Q: The target is a lipocalin-like domain-containing protein from Lacihabitans: MRLIGSYIFLLFQIASCNSNSDDMVYSKRDTILGKWQLFETCISPGNACVLRKVKDGVIIEFKANGEYLVSNSNKGDGAFECGGKYEVFEIQTNPSQQAIEFRPSCNKALWTHRLVFNENNTININPLCIEECRYTFKPVD

The starting design is a 68-residue minibinder: QKQHPPSPQIRMPMGALQKLIDRYEELKAQGASEEDIQKQLARVQRAQAQLAEDMRVHNEVANLRDQQ

Modelled complex:
Amino acid sequence: MRLIGSYIFLLFQIASCNSNSDDMVYSKRDTILGKWQLFETCISPGNACVLRKVKDGVIIEFKANGEYLVSNSNKGDGAFECGGKYEVFEIQTNPSQQAIEFRPSCNKALWTHRLVFNENNTININPLCIEECRYTFKPVD
Amino acid sequence: QKQHPPSPQIRMPMGALQKLIDRYEELKAQGASEEDIQKQLARVQRAQAQLAEDMRVHNEVANLRDQQ
């Protein structure tokens, strides 16, 4: 074979190239409960949305008692400025869809988002934008 | 169905739509190409339709909340 050093390098590359972070297989969850971290957005500047990776994105923990907790947030993050109360609704559209309403404890606004469970075991929690905006969260421990 | 006043979340998209409409009018006033004008008009029309759907979702959530 051509080079012994190339074999060692290729073996390490093959072992470490099982995917970048975008190809990770996430644990299946049948419920919104637990911790989720924002890791990807796709926001339209006027046409096709621009996909971006998010480093150290906001983490949201949904509890069974209707409370949610937030970490890694910034001031002015709307529903995610702080934790509070949440409720999930089934919206009778065609096709039906889910919505989630947030009531953060640090302000008086109610925030409605669209909730989508994706086939890759991530979820979208999307604000009501007039052009495409997708905020994709991965399950975390 | 009871209509609910727009939340801040809806008022911000309404402002964004107005900016798109203003840009469309600006392109016409500047004599931009017909292609650019029609692209901006299509963008305005899509945003108007999306805002209507957003309002429906917002109002339905509020109605369901009030039933609980």
């Amino acid at each position: 074979m051509r080079l012994i050093g190339s074999y060692i390098f290729l073996l390490f590359q093959i072992a470490s190239c099982n995917s970048n972070s975008d190809d990770m297989v996430y644990s299946k969850r049948d419920t919104i409960l637990g911790k989720w971290q924002l890791f990807e957005t796709c926001i339209s500047p006027g046409n096709a949305c621009v996909l971006r990776k998010v480093k150290d994105g906001v983490i949201i923990e949904f509890k069974a008692n209707g409370e949610y907790l937030v970490s890694n947030s910034n001031k002015g993050d709307g529903a995610f400025e702080c934790g509070g109360k949440y409720e999930v609704f089934e919206i009778q559209t065609n096709p039906s869809q889910q919505a989630i309403e947030f009531r953060p404890s640090c302000n008086k606004a109610l925030w409605t988002h669209r909730l989508v469970f994706n086939e890759n075991n991530t979820i979208n929690i999307n604000p009501l934008c007039i052009e495409e905006c997708r905020y994709t969260f991965k399950p975390v421990d | 169905q009871k209509q609910h006043p727009p939340s801040p979340q809806i008022r911000m998209p309404m402002g964004a739509l107005q900016k798109l409409i203003d840009r469309y009018e600006e392109l016409k006033a500047q004599g931009a190409s017909e292609e650019d004008i029609q692209k901006q008009l299509a963008r305005v029309q899509r945003a108007q339709a999306q805002l209507a759907e957003d309002m429906r979702v917002h109002n339905e959530v509020a109605n369901l909340r009030d039933q609980q």

How does it sit?

A: The structures and binding outcomes here are all model predictions, with nothing measured in an assay. Binder helix 1 meets target W111, T112, L128 and I130. Helix 2 runs from the target's P45 and G46, past I130, to the strands carrying F89 and I91. Binder R43, D54 and R65 form salt bridges with target E131, R114 and E101, respectively. Replacements are always in the binder, and residues numbered above 68 always belong to the target.

Q: What does A16→M/E60→F do?

A: It is predicted to weaken binding sharply. In the parent sequence, A16 on helix 1 touches I130, and E60 on helix 2 rests against I91. The mutant has no reliable pose, so crowding by either larger side chain is only a guess.

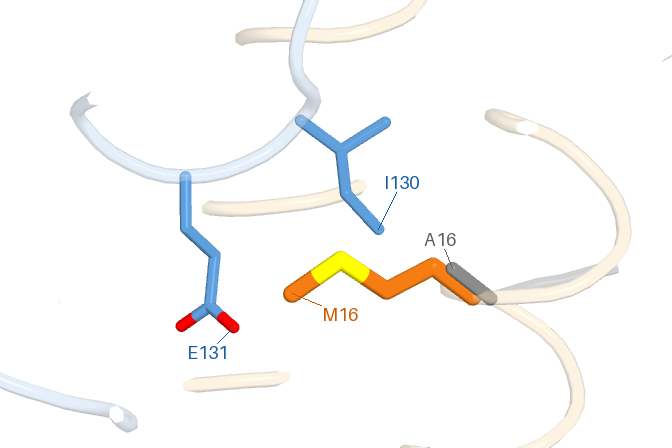
A16→M overlaid on the parent's pose near target I130 and E131, with the old side chain gray, the new one orange and target residues blue. The close-ups each come from a single predicted structure, whose polar contacts are dashed; the description keeps to bonds found in a majority of the models.

Q: And A16→V/E60→F?

A: This too is computed to be highly unfavorable, with no dependable pose. The shared F60 is a suspect, but both mutants also enlarge A16 beside I130, so either position could be responsible.

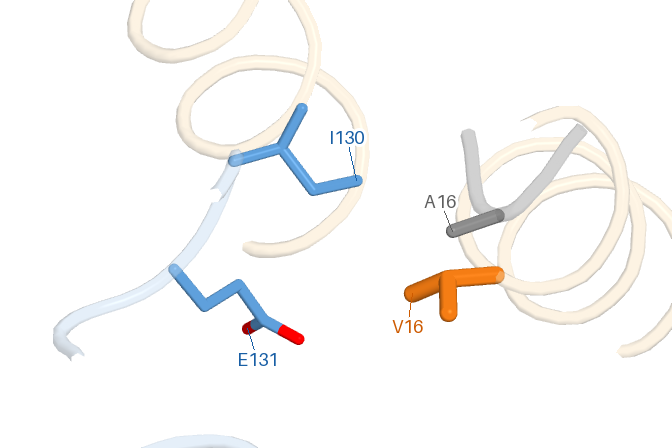
A16→V overlaid on the parent's pose near target I130 and E131.

Q: How about Q48→E/D54→N on helix 2?

A: Affinity is expected to stay about the same. Position 48 has no lasting target contact in either form. N54 trades the salt bridge for hydrogen bonds to R114 and the backbone of L128 and C129, while still touching L128. These may offset the lost charge pair and the loss of binder Q9's packing against T112 and E53's hydrogen bond to Q97.

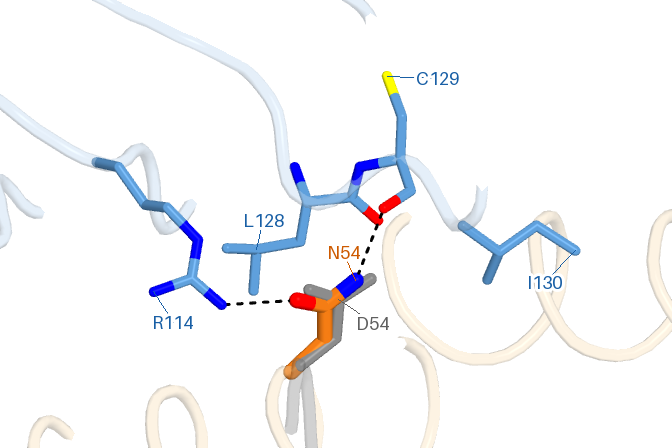
D54→N with target R114, L128, C129 and I130.

Q: What follows from E53→Q/R65→N?

A: A large reduction in affinity is expected. In the parent sequence, E53 hydrogen-bonds to Q97, while R65 lies against F89 and L110 and pairs with E101. The mutant cannot be placed confidently. Short, neutral asparagine may lack the reach and charge needed at 65, though its effect is not isolated.

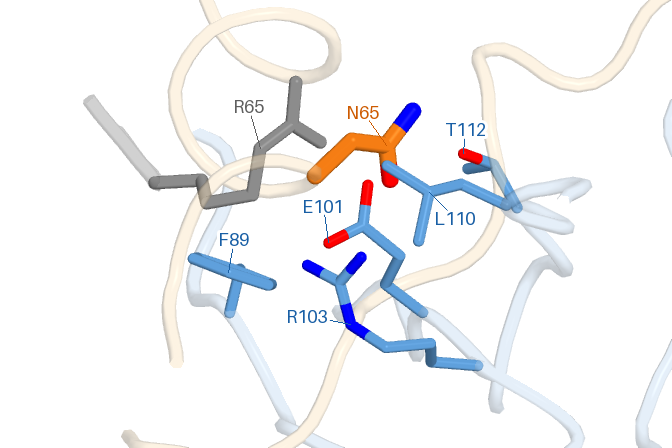
R65→N overlaid on the parent's pose near target F89, E101, R103 and L110.

Q: What about P13→L on helix 1?

A: It is predicted to strengthen binding. Proline only grazes L128 and I130, whereas leucine settles against both and C129. It probably covers this hydrophobic loop better, and may also suit the helix better than proline. The gain comes despite losing E53's hydrogen bond to Q97, and this mutant becomes the parent sequence.

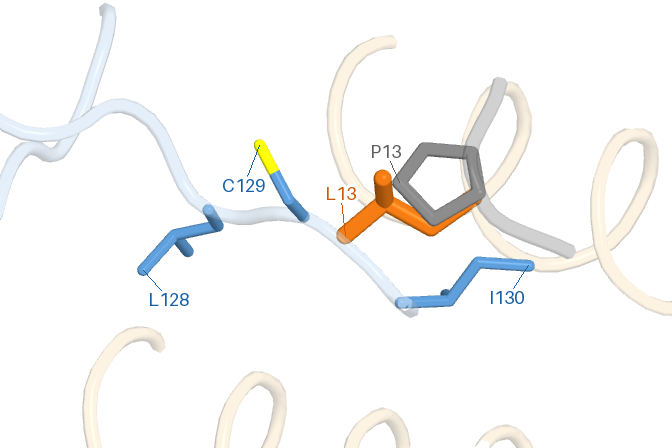
P13→L with target L128, C129 and I130.

Q: How does E53→A/R56→Y compare?

A: It is computed to be roughly neutral. On helix 2, E53 now only skims Q97 and R114, so alanine gives up little. Tyrosine lies against T93, which R56 merely brushes, but that brings no net benefit. The parent sequence stays.

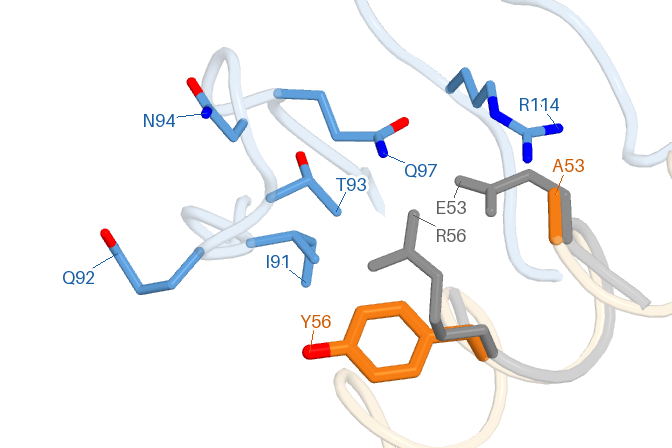
E53→A/R56→Y with target I91, T93, Q97 and R114.

Q: And L51→Q/L64→F?

A: This pair is predicted to weaken binding. L51 sits against I130, while polar glutamine hardly reaches it. F64 meets F89 as leucine does. Binder R56 gains contact with T93, but Q9 loses its packing with T112 and R65 with F89. Poorer cover of I130 is a plausible cause, though F64 may contribute.

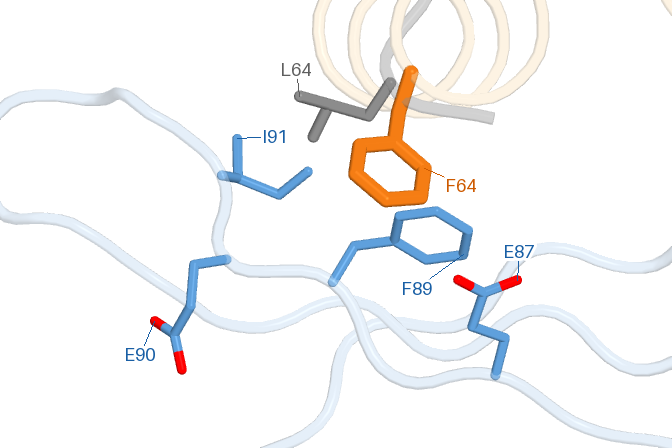
L64→F with target E87, F89, E90 and I91.

Q: What does A49→G do?

A: Essentially no change in affinity is expected. Neither residue at this helix 2 position engages the target steadily. Binder M12 loses its contact with W111, apparently at little cost.

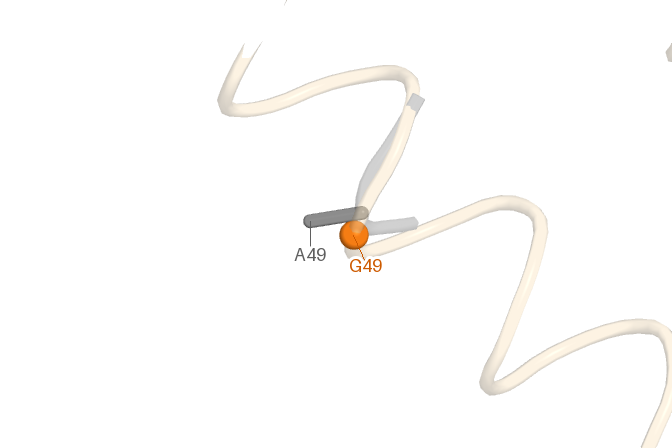
A49→G, with no target residue close enough to be drawn.

Q: How does Q50→W/H58→S fare?

A: It is expected to enhance affinity. On helix 2, Q50 contacts I130, while tryptophan's broad ring spreads across I130, E131 and E132. H58 only brushes T112 and L128, and serine makes no stable contact; binder V61 also loses touch with E101. Wider coverage by W50 is the likelier explanation, but the replacements are not separated. Both enter the parent sequence.

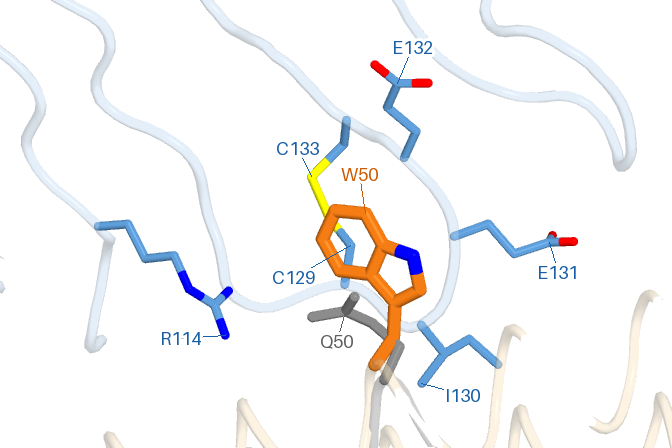
Q50→W with target R114, I130, E131 and E132.

Q: And R56→Y on this background?

A: Binding is predicted to be about unchanged. Arginine already rests against T93 here, and tyrosine does likewise, suggesting that either side chain serves.

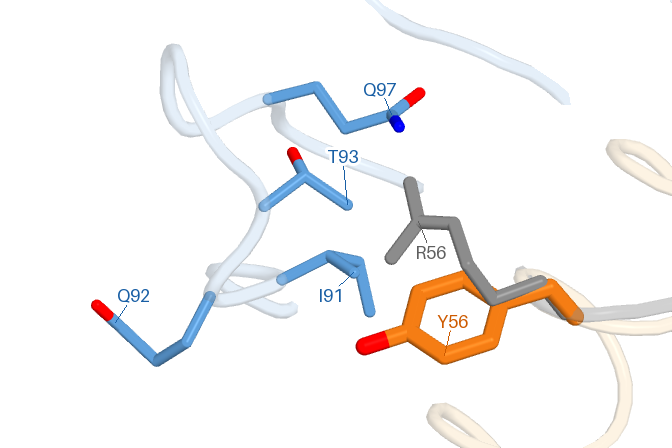
R56→Y with target I91, Q92, T93 and Q97.

Q: What about E60→S?

A: The computed effect is negligible. Serine keeps the contact with I91, so glutamate's length and charge appear unnecessary.

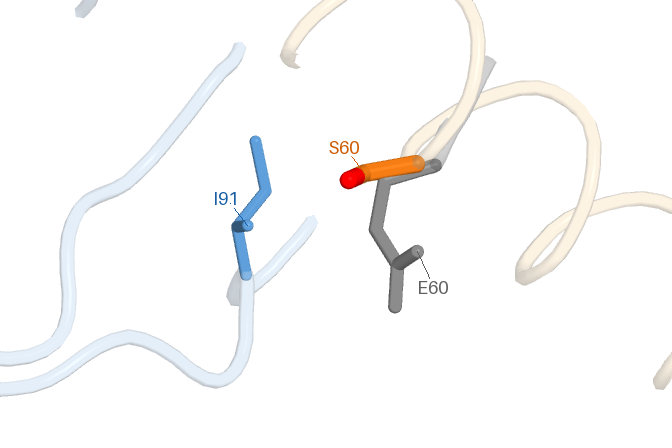
E60→S with target I91.

Q: What happens with E60→I/V61→W?

A: Binding is predicted to weaken greatly. The parent's E60 and V61 lie against I91 and F89, but the mutant yields no trustworthy pose. These strands may leave little room for bulky or branched replacements, although neither residue can be blamed alone.

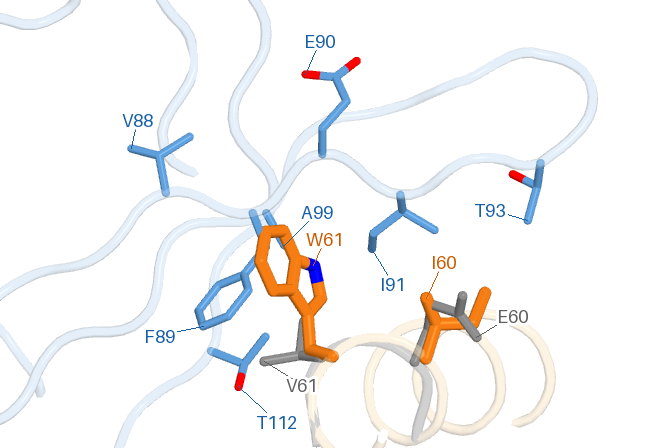
E60→I/V61→W overlaid on the parent's pose near target F89, I91, A99 and T112.

Q: And L13→I/D54→F?

A: The combination is computed to be strongly unfavorable. Isoleucine keeps L128 and I130 but loses C129. F54 presses against R114, L128 and C129 without the salt bridge. Binder W50 gains contact with R114, while L51 loses I130. The D54→N mutant tolerates losing the charge, so disturbed packing around this loop seems the better explanation, from either replacement or both.

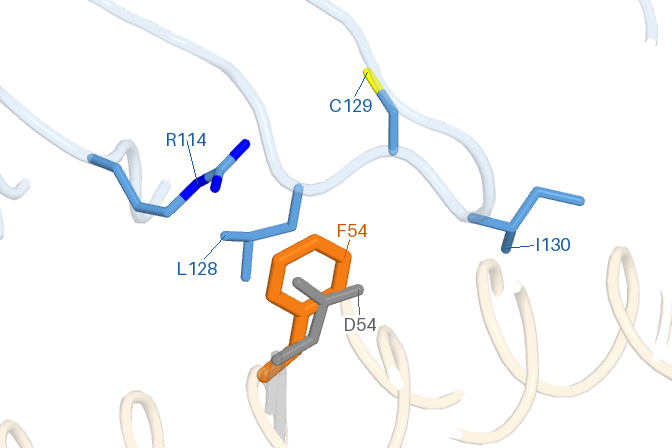
D54→F with target R114, L128, C129 and I130.

Q: How about R43→Y/V57→E on helix 2?

A: Affinity is expected to fall steeply. R43 hydrogen-bonds to the backbone of target P45, touches target G46 and pairs with E131. V57 sits in light contact with I91, Q97, A99, T112 and R114. With no credible mutant pose, the cause is uncertain: tyrosine cannot form that salt bridge, and glutamate may put a charge in a partly buried spot.

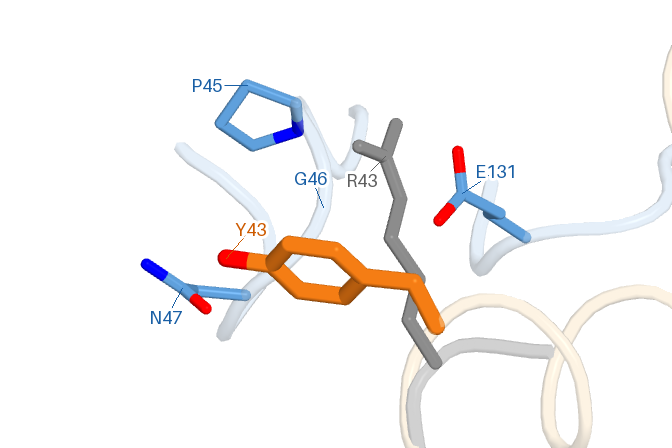
R43→Y overlaid on the parent's pose near target P45, G46, N47 and E131.

Q: What does D54→A do?

A: It is predicted to leave binding much as it is. Alanine gives up the R114 salt bridge but still touches L128, which binder V57 now contacts too. The charge pair therefore looks dispensable, and the parent sequence keeps D54.

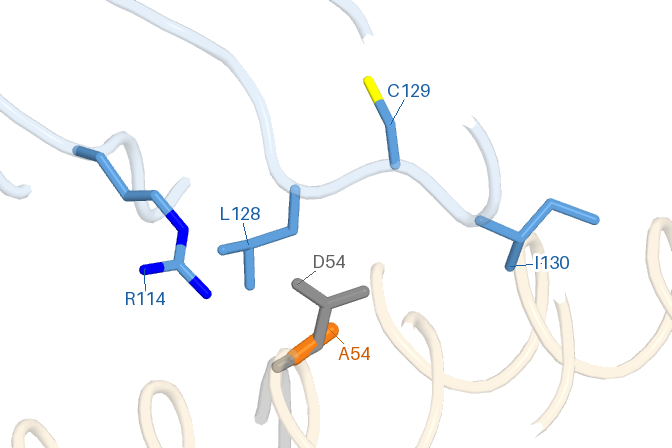
D54→A with target R114, L128, C129 and I130.

Q: And R65→K?

A: This is computed to be about neutral. Lysine preserves the F89 contact and E101 salt bridge, and lies against E101, though near the like-charged R103. Either long, positive side chain seems adequate.

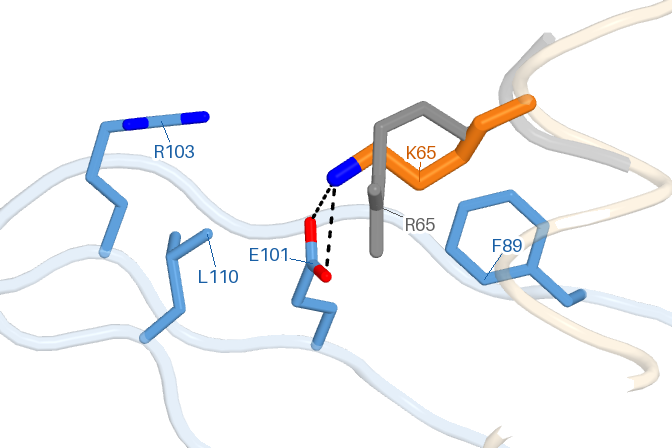
R65→K with target F89, E101, R103 and L110.

Q: What about A47→V on helix 2?

A: It is expected to reduce affinity severely. Alanine touches I130, and valine reaches E131 as well. However, packing is lost between binder L51 and I130, R43 and E131, and Q9 and T112. The branched side chain probably wedges into a tight spot and displaces better contacts.

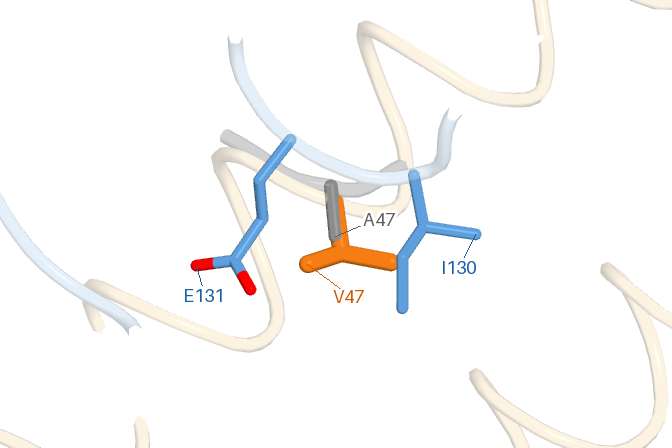
A47→V with target I130 and E131.

Q: How does M12→F on helix 1 fare?

A: Little change in binding is predicted. Methionine lies against W111, whereas phenylalanine finds no consistent partner, suggesting that this contact contributes little.

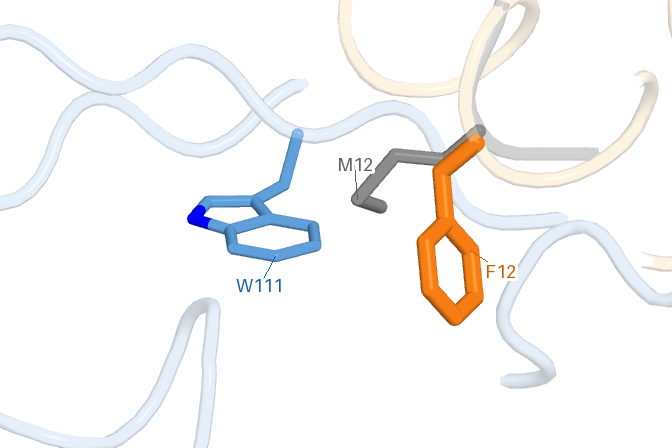
M12→F with target W111.

Q: And L13→F/L17→H?

A: The pair is computed to be unfavorable. F13 retains leucine's contacts with L128, C129 and I130, and position 17 only skims I130 either way. Yet binder Q9 loses L128 and A16 loses I130. The larger ring may push helix 1 outward, or histidine may unsettle its packing.

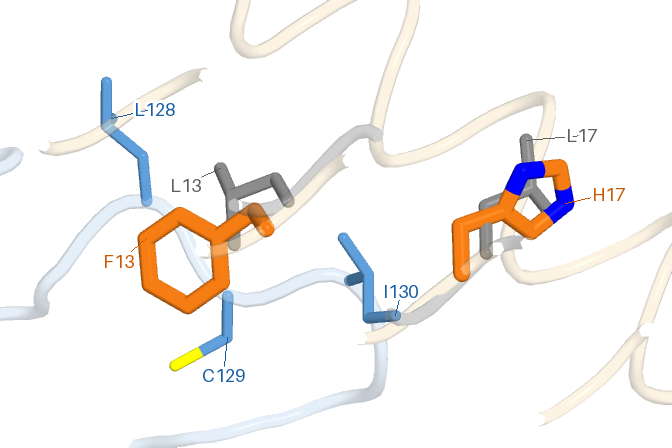
L13→F/L17→H with target L128, C129 and I130.

Q: Which design is best overall?

A: The one carrying P13→L/Q50→W/H58→S. It is predicted to bind far more strongly than the starting design, with a confidently modelled interface.

Its sequence is: QKQHPPSPQIRMLMGALQKLIDRYEELKAQGASEEDIQKQLARVQRAQAWLAEDMRVSNEVANLRDQQ

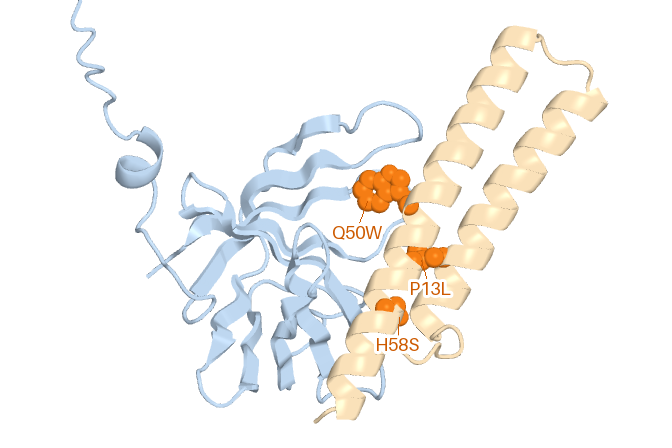
The final complex, with the target pale blue, the binder pale orange and side chains that differ from the start as orange spheres.

Q: What does this target want from a binder?

A: The predictions favor close hydrophobic cover of the target loop from L128 to E132. Binder L13, A16, L20, A47, W50 and L51 surround I130. Leucine at 13 and small alanine at 47 have the most direct support, while tryptophan at 50, alanine at 16 and leucine at 51 are supported through paired replacements.

Around that center, the favored design keeps Q9 hydrogen-bonded to the T112 backbone, R43 paired with E131, and V61 and L64 against F89. Position 65 takes arginine or lysine beside E101. There is latitude for alanine or asparagine at 54, tyrosine at 56 and serine at 60.

The predictions argue most clearly against valine at 47. Added bulk at 13, 16, 54 or 61, large hydrophobes at 60, a charge at 57, polar residues at 17 or 51, and loss of the positive charge at 43 or 65 also warrant caution, though each appears only in combination.